The site on this Deinococcus RHS repeat protein posed a problem of mixed chemistry. Aromatic and aliphatic side chains lay beside charged residues and exposed loop backbone, so a binder had to cover nonpolar surface while accommodating polar groups that would otherwise bond to water. The binder was a nanobody of 121 residues, and both chains are numbered sequentially, without an antibody numbering scheme.

Target sequence: MGGLRVCERGDTTYLLDRSGRVRSLTYARLVPDNRLWVRQSYDRAGRLTGLSVNWSGFAGRLLDVRGSFDARGRLVKETGFRARGVTTPLGSYLRAVPRGLTC

Starting nanobody: QLQLVESGGGLVQAGGSMRLSCAASGTITFDIMGWHRQAPGKQRELVARIISGSTYYDDSVKGRFTISRDNTKNTVYLQMNSLKVEDTAVYYCAAAKPFTPDDPDSGKSYWGQGTQVTVSS

The predicted pose of the binder on its target:
Amino acid sequence: MGGLRVCERGDTTYLLDRSGRVRSLTYARLVPDNRLWVRQSYDRAGRLTGLSVNWSGFAGRLLDVRGSFDARGRLVKETGFRARGVTTPLGSYLRAVPRGLTC
Amino acid sequence: QLQLVESGGGLVQAGGSMRLSCAASGTITFDIMGWHRQAPGKQRELVARIISGSTYYDDSVKGRFTISRDNTKNTVYLQMNSLKVEDTAVYYCAAAKPFTPDDPDSGKSYWGQGTQVTVSS
């Protein structure tokens, strides 16, 4: 990905384009028996377009889900794997881009 | 002060039955509970789990083992029928809350100290 700059803040990694807009936001929670990975994708206009959530651990594979967003920012499609009994809404994994992110 | 305490293990002959229990102390209610086992020289493996009443079983135990839960006592059970020598292992109870982005304790797992199940032929 030519032209993207990496910016790390806490447990979150941002990829920024040349104008400073966030194109990717990734965070993880890594504990000995459970791991969560979340990736948020943005287009050149800075609109959220995608969300990927992966959660596995001692209870096996629990989430491997991708969500797509329309131009108005609404979740319009969820695909992938969700273990029965795991009811957490996909949007609850979203993190906001901080105002004034500087790197 | 949270503890998971297994009970019910021991020696049983092949073809027999055994029921394991695991009680969680404290006030935390877990959404995810399950049983793992570790045979000598092997990696720990998931045997069964229960998430909000939905169950899952490893293929090696499906039809023979039943996981169930008593939420009023914060207790999970493993009923093991038609036991085989290859079921011999230390059985561990485990519990967790689901990951949520704003809860720093989410995703944390708790394990019991294990109970030995030995199946003799």
């Amino acid at each position: 990905m030519g032209g993207l700059r990496v910016c790390e803040r806490g447990d979150t990694t941002y990829l920024l384009d040349r104008s400073g807009r966030v194109r990717s936001l990734t965070y993880a929670r890594l504990v000995p028996d459970n791991r969560l990975w979340v990736r948020q994708s943005y287009d050149r206009a800075g609109r959220l377009t995608g969300l990927s959530v992966n959660w596995s651990g001692f209870a096996g594979r629990l989430l491997d889900v991708r969500g797509s967003f329309d131009a108005r920012g609404r979740l319009v499609k969820e695909t992938g794997f969700r273990a029965r009994g795991v009811t957490t809404p996909l949007g609850s994994y979203l993190r906001a881009v901080p105002r004034g992110l500087t790197c | 002060q949270l503890q998971l305490v297994e009970s019910g293990g021991g020696l049983v002959q092949a073809g027999g039955s055994m029921r394991l229990s695991c009680a969680a102390s404290g006030t935390i209610t877990f959404d995810i509970m399950g049983w793992h086992r570790q045979a000598p020289g092997k990696q720990r493996e998931l045997v069964a789990r229960i998430i909000s009443g939905s169950t899952y079983y490893d293929d090696s135990v499906k039809g023979r083992f039943t996981i169930s839960r008593d939420n009023t006592k914060n207790t999970v059970y493993l009923q093991m029928n038609s036991l085989k020598v290859e079921d011999t292992a230390v059985y561990y109870c485990a519990a967790a809350k689901p990951f949520t982005p704003d809860d720093p304790d989410s995703g944390k797992s708790y394990w019991g100290q294990g109970t030995q199940v030995t199946v003799s032929s």

All structures and changes in binding described here were predicted by computation, and none was measured. In the starting model, the nanobody's third complementarity-determining region (CDR3) ran along target Arg29, Asn34 and Trp55, while CDR2 met the target loop from Arg84 to Val86. Residues from CDR1, CDR3 and the framework surrounded target Phe58. Each trial was made on the best design so far, termed the baseline, and compared with it.

## Trial 1: position 102

Mutating aspartate 102 to threonine left the predicted interaction with the target essentially unaffected. Neither residue made a steady target contact from this CDR3 position, which may explain why the charge mattered little. A backbone hydrogen bond to target Arg29 passed from binder Pro101 to Ser106, and the mutation was not kept.

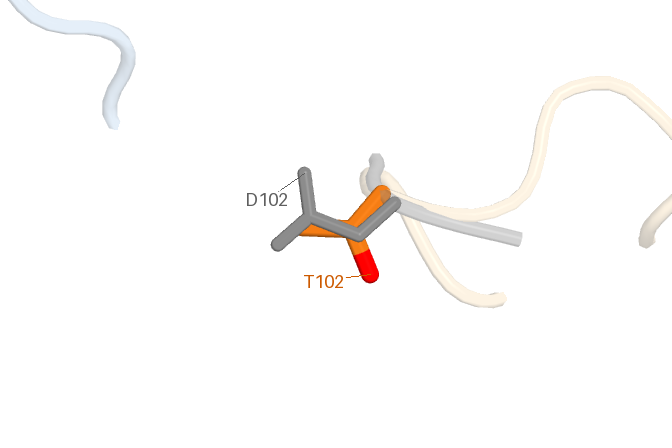
Aspartate 102 to threonine, with the old side chain in gray and the new in orange; target residues, blue in the close-ups, were too distant to be drawn here. Here and below, any dashes link polar atoms that lie close in one sampled model; the description keeps to bonds found in a majority of the models.

## Trial 2: position 109

With serine 109 changed to alanine, the modelled complex seemed more tightly bound. This CDR3 residue gave up a hydrogen bond to target Asp33 but still lay against Phe58, while binder Pro104 and Ser106 replaced Pro101 in making backbone hydrogen bonds to target Arg29. A methyl group may have suited the aromatic neighbour better than a hydroxyl, although the altered loop contacts could also have contributed. The variant became the baseline.

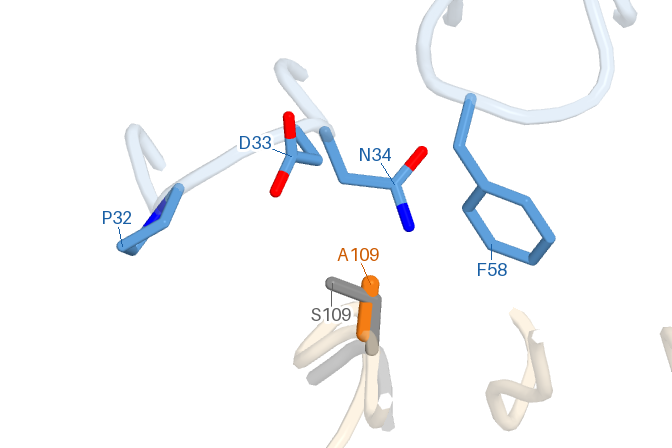
Serine 109 to alanine, beside target Asp33, Asn34 and Phe58.

## Trial 3: position 51

Predicted binding by the isoleucine 51 to serine variant fell far behind that of the baseline. The CDR2 isoleucine had rested against target Gly85 and Val86, a nonpolar surface that a small polar residue would probably cover poorly. The variant could not be placed reliably on the target, so its contacts were unknown, and it was discarded.

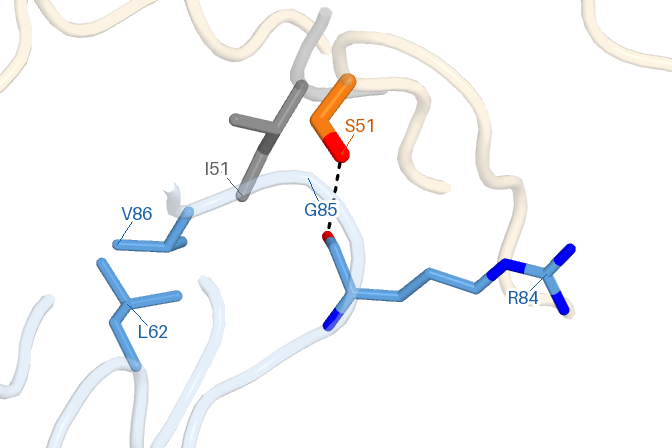
Isoleucine 51 to serine, with target Leu62, Gly85 and Val86.

## Trial 4: positions 51 and 54

Combining isoleucine 51 to glutamine with serine 54 to threonine was predicted to disfavour the interaction strongly. In the baseline, Ser54 touched target Arg84, next to the patch covered by binder Ile51; the variant yielded no dependable binding geometry and was dropped. A second polar replacement at position 51 was consistent with a need for nonpolar contact, but the threonine's share of the loss could not be separated.

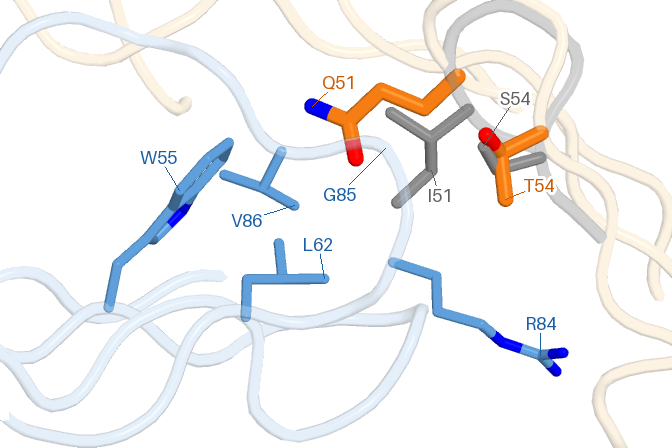
Isoleucine 51 to glutamine and serine 54 to threonine, near target Leu62, Arg84, Gly85 and Val86.

## Trial 5: positions 52 and 101

After mutation of serine 52 to asparagine and proline 101 to glutamine, the computed complex appeared more tightly bound. Asn52 preserved the serine's packing and hydrogen bond at the backbone of target Gly85. Whereas Pro101 had simply rested on target Ser92, Gln101 hydrogen-bonded to the backbone of Ser92, Tyr93 and Leu94, bonded to Arg95, and lay against Tyr93. Its flexible amide, both a donor and an acceptor, was the likelier source of the gain, though neither mutation was tested alone. Binder Ser106 lost a hydrogen bond to target Arg29. Both mutations were carried forward.

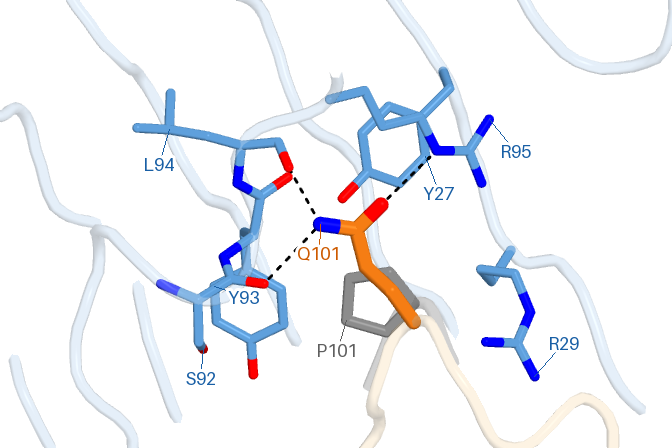
Proline 101 to glutamine, with target Ser92, Tyr93, Leu94 and Arg95.

## Trial 6: positions 99 and 101

The variant carrying phenylalanine 99 to tyrosine and glutamine 101 to proline trailed the baseline by a wide margin in predicted binding. Phe99 had nestled among target Arg29, Val31, Asn34, Arg35, Leu36 and Trp55, whereas tyrosine met only Leu36, Trp55 and Tyr93 and lost the backbone hydrogen bond to Tyr93. Proline forfeited the glutamine's hydrogen bonds and merely grazed target Arg29 and Ser92. Either change could have been costly, and neither was retained.

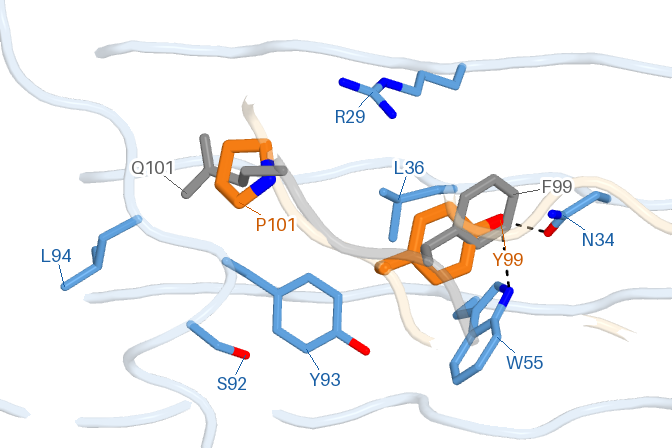
Phenylalanine 99 to tyrosine and glutamine 101 to proline, among target Arg29, Leu36, Trp55, Ser92 and Tyr93.

## Trial 7: position 106

Under the serine 106 to aspartate mutation, interaction with the target was predicted to be disfavoured. The serine's backbone had hydrogen-bonded to target Arg29, but the aspartate scarcely reached that residue despite its opposite charge. Binder Phe99 also lost contact with target Val31, and binder Gln101 with target Tyr93, suggesting a wider disturbance of CDR3. Serine was kept.

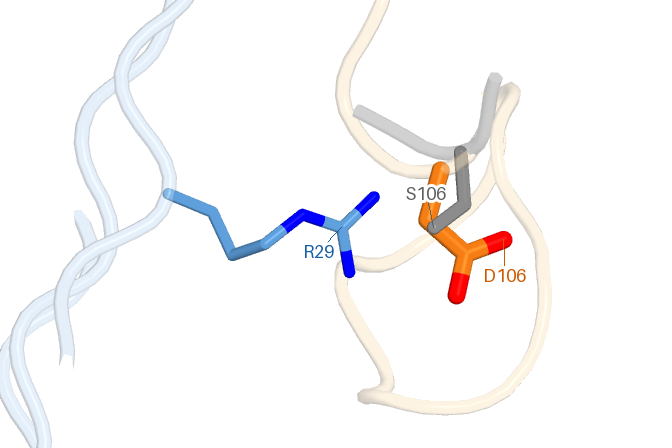
Serine 106 to aspartate, beside target Arg29.

## Trial 8: position 98

With proline 98 mutated to alanine, the complex seemed more tightly bound in the prediction. Both residues lay against target Trp55, and the only other change was the loss of the hydrogen bond from binder Asn52 to target Gly85, so the contacts did not explain the gain. Removing the proline ring may have eased a constraint on CDR3. This variant became the baseline.

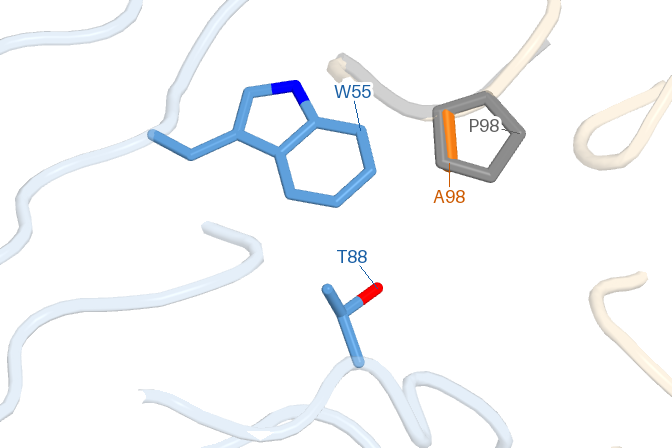
Proline 98 to alanine, with target Trp55 and Thr88.

## Trial 9: position 96

Computed binding by the alanine 96 to glutamine variant fell far short of the baseline. Glutamine maintained contact with target Phe58 and added a hydrogen bond to Asn34. However, binder Arg49 and Ile51 parted from target Leu62, and binder Gln101 lost its bond to target Ser92, although new packing appeared elsewhere. The longer side chain may have shifted the nanobody's seating around Phe58, and alanine was retained.

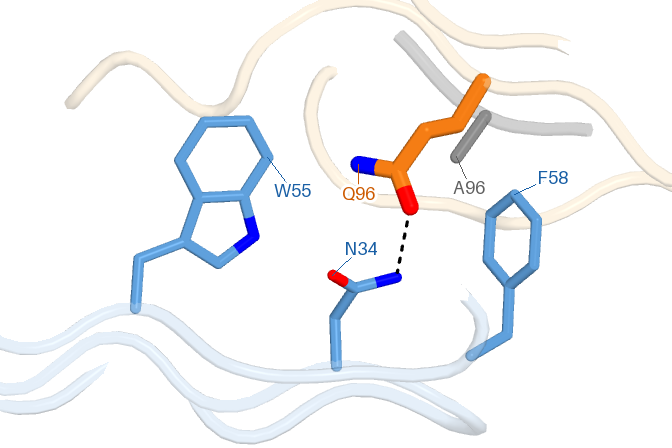
Alanine 96 to glutamine, with target Asn34, Trp55 and Phe58.

## Trial 10: positions 32 and 107

Together, isoleucine 32 to glutamate and glycine 107 to valine strongly disfavoured the modelled interaction. Ile32 in CDR1 had contacted target Trp55 and Phe58, and the Gly107 backbone had hydrogen-bonded to target Asn34. No reliable arrangement emerged for the variant, which was set aside. A charge beside the aromatic rings and a branched residue in place of flexible glycine were both plausible causes.

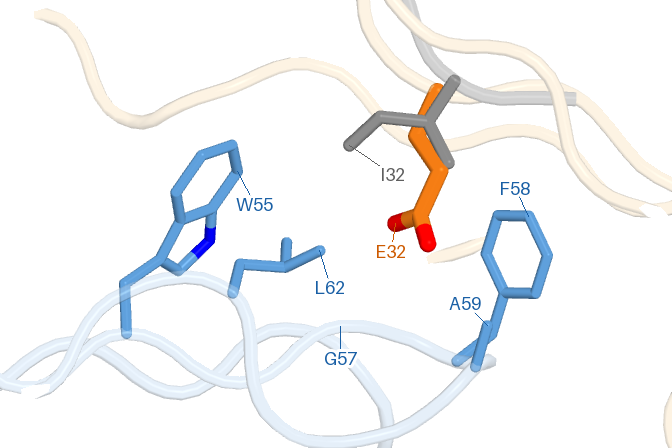
Isoleucine 32 to glutamate, near target Trp55, Phe58 and Leu62.

## Trial 11: position 32

With isoleucine 32 to glutamate alone, the predicted complex seemed far more loosely bound. Again its geometry was uncertain, and the baseline stood. The glutamate was thus sufficient for a large loss, probably because a carboxylate is costly to strip of water against target Trp55 and Phe58. The effect of valine at binder position 107 remained unresolved.

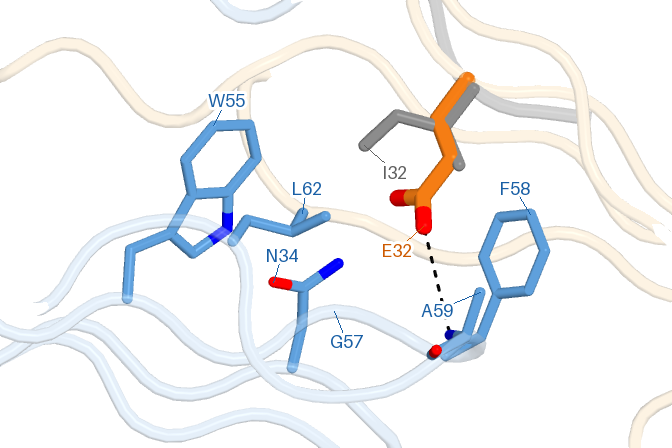
Isoleucine 32 to glutamate, with target Asn34, Trp55 and Phe58.

## Trial 12: positions 49 and 95

Expected binding by the variant with arginine 49 to glutamate and alanine 95 to serine lagged far behind the baseline. Arg49 had hydrogen-bonded to the backbone of target Ala59 and lain against Ala59 and Leu62, whereas glutamate only brushed Ala59. Binder Leu46 and Ile51 also lost their contacts with this patch. Position 95 hardly touched target Phe58 in either form, so the shorter, oppositely charged residue at 49 was the more probable cause, although it was not isolated. Neither mutation was kept.

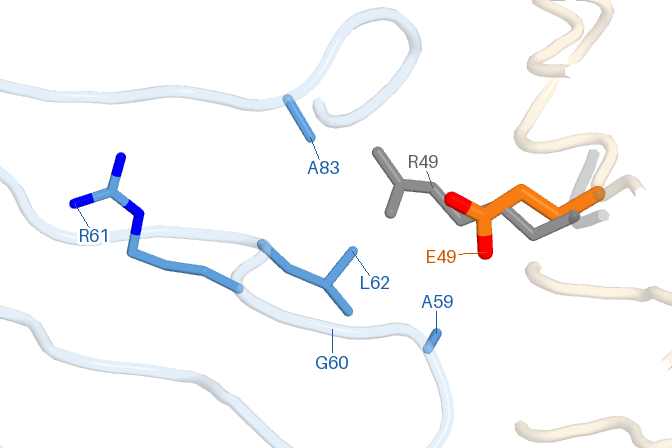
Arginine 49 to glutamate, with target Ala59, Gly60, Arg61 and Leu62.

## Trial 13: positions 99 and 106

Pairing phenylalanine 99 to glutamine with serine 106 to glutamate was computed to disfavour the interaction. Gln99 hydrogen-bonded to target Asn34 and kept the backbone bond to Tyr93, but its packing narrowed to Leu36 and Trp55. Glu106 lost the serine's hydrogen bonding to target Arg29, much as aspartate had. The two effects could not be apportioned, and the baseline was unchanged.

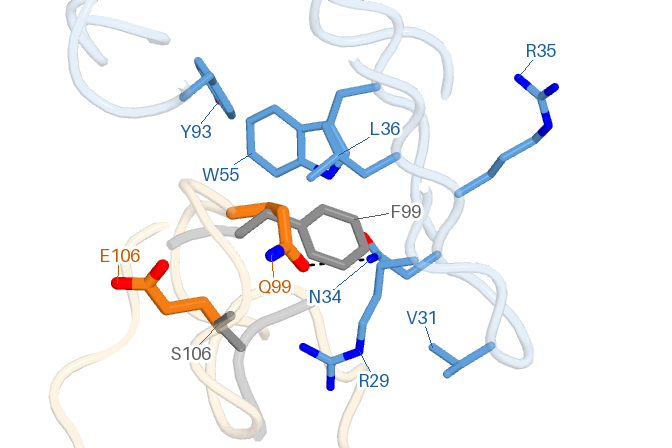
Phenylalanine 99 to glutamine and serine 106 to glutamate, among target Arg29, Asn34, Leu36 and Trp55.

## Trial 14: position 99

Predicted binding by the phenylalanine 99 to asparagine variant resembled that of the baseline. Asparagine kept the contacts with target Leu36 and Trp55 and the backbone bond to Tyr93, and formed hydrogen bonds to both Arg29 and Asn34. Binder Gln101 gained contacts with target Tyr27, Arg29 and Arg95 while losing its bond to Ser92. These additions may have offset the loss of the ring and of packing at target Leu62. Without a clear gain, phenylalanine stayed.

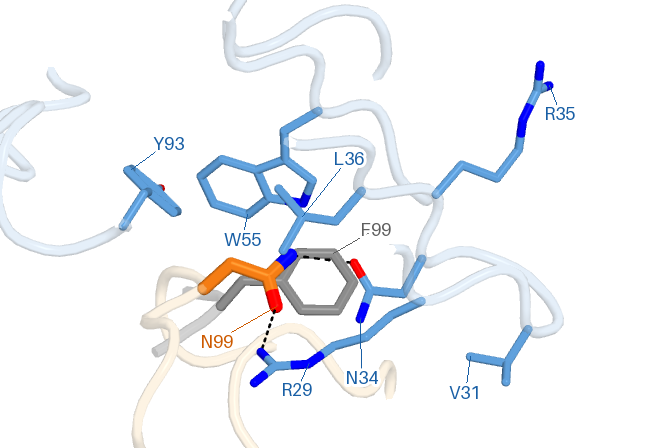
Phenylalanine 99 to asparagine, with target Arg29, Asn34, Leu36 and Trp55.

## Trial 15: position 54

With serine 54 changed to tyrosine, the modelled complex seemed about as tightly bound as before. Tyrosine preserved the contact with target Arg84 and extended it to Gly85. There was apparently room for a ring here but little benefit from it, and the mutation was not adopted.

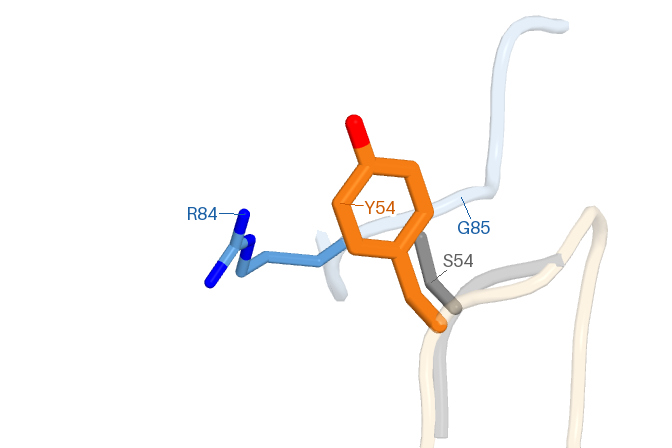
Serine 54 to tyrosine, beside target Arg84 and Gly85.

## Trial 16: position 99

Computed binding by the phenylalanine 99 to leucine variant trailed that of the baseline. Leucine still met target Arg35, Leu36 and Trp55 and kept the backbone bond to Tyr93, but no longer reached Arg29, Val31 or Asn34. Binder Ser106 also lost its backbone bond to target Arg29. Leucine seemed to offer neither the ring's breadth nor asparagine's compensating hydrogen bonds, and it was not kept.

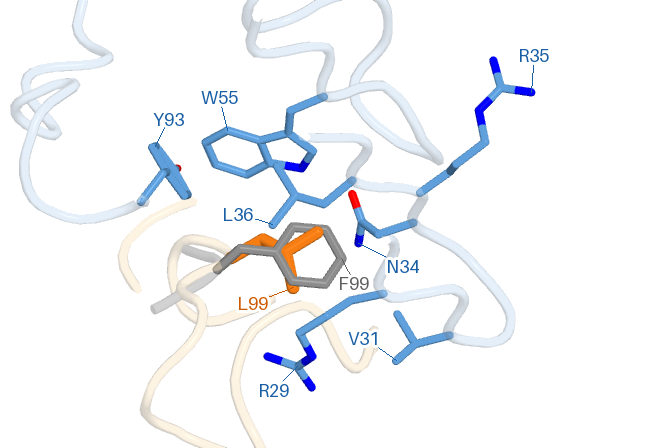
Phenylalanine 99 to leucine, with target Arg29, Val31, Asn34, Leu36 and Trp55.

## The resulting design and the preferences of the site

The best design was that of trial 8, which carried serine 52 to asparagine, proline 98 to alanine, proline 101 to glutamine and serine 109 to alanine. Its predicted binding was far better than that of the starting nanobody, and its interface was modelled with confidence.

Final nanobody: QLQLVESGGGLVQAGGSMRLSCAASGTITFDIMGWHRQAPGKQRELVARIINGSTYYDDSVKGRFTISRDNTKNTVYLQMNSLKVEDTAVYYCAAAKAFTQDDPDSGKAYWGQGTQVTVSS

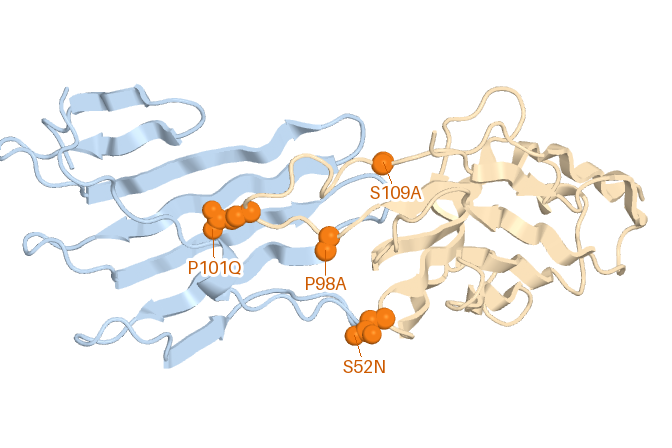
The final complex, with the target in pale blue, the binder in pale orange and the side chains that differ from the start as orange spheres.

The predictions favoured nonpolar binder residues around target Trp55 and Phe58: isoleucine at 32 and compact alanines at 96, 98 and 109. In CDR2 they favoured keeping Ile51 against target Leu62, Gly85 and Val86, and probably Arg49 as a long hydrogen-bond donor to the backbone of target Ala59. In CDR3, position 99 was best served by a phenyl ring or by asparagine's short amide, and paired mutations pointed to glutamine at 101 for bonding to target Ser92 through Arg95. Binder positions 54 and 102 each tolerated the one substitution tried alone.

The changes to avoid, on the same predictions, were polar residues at 51, a long side chain at 96, leucine at 99, and acidic residues at 32, 106 and probably 49. Even beside target Arg29, the models favoured a neutral serine and a set of backbone hydrogen bonds over an added negative charge.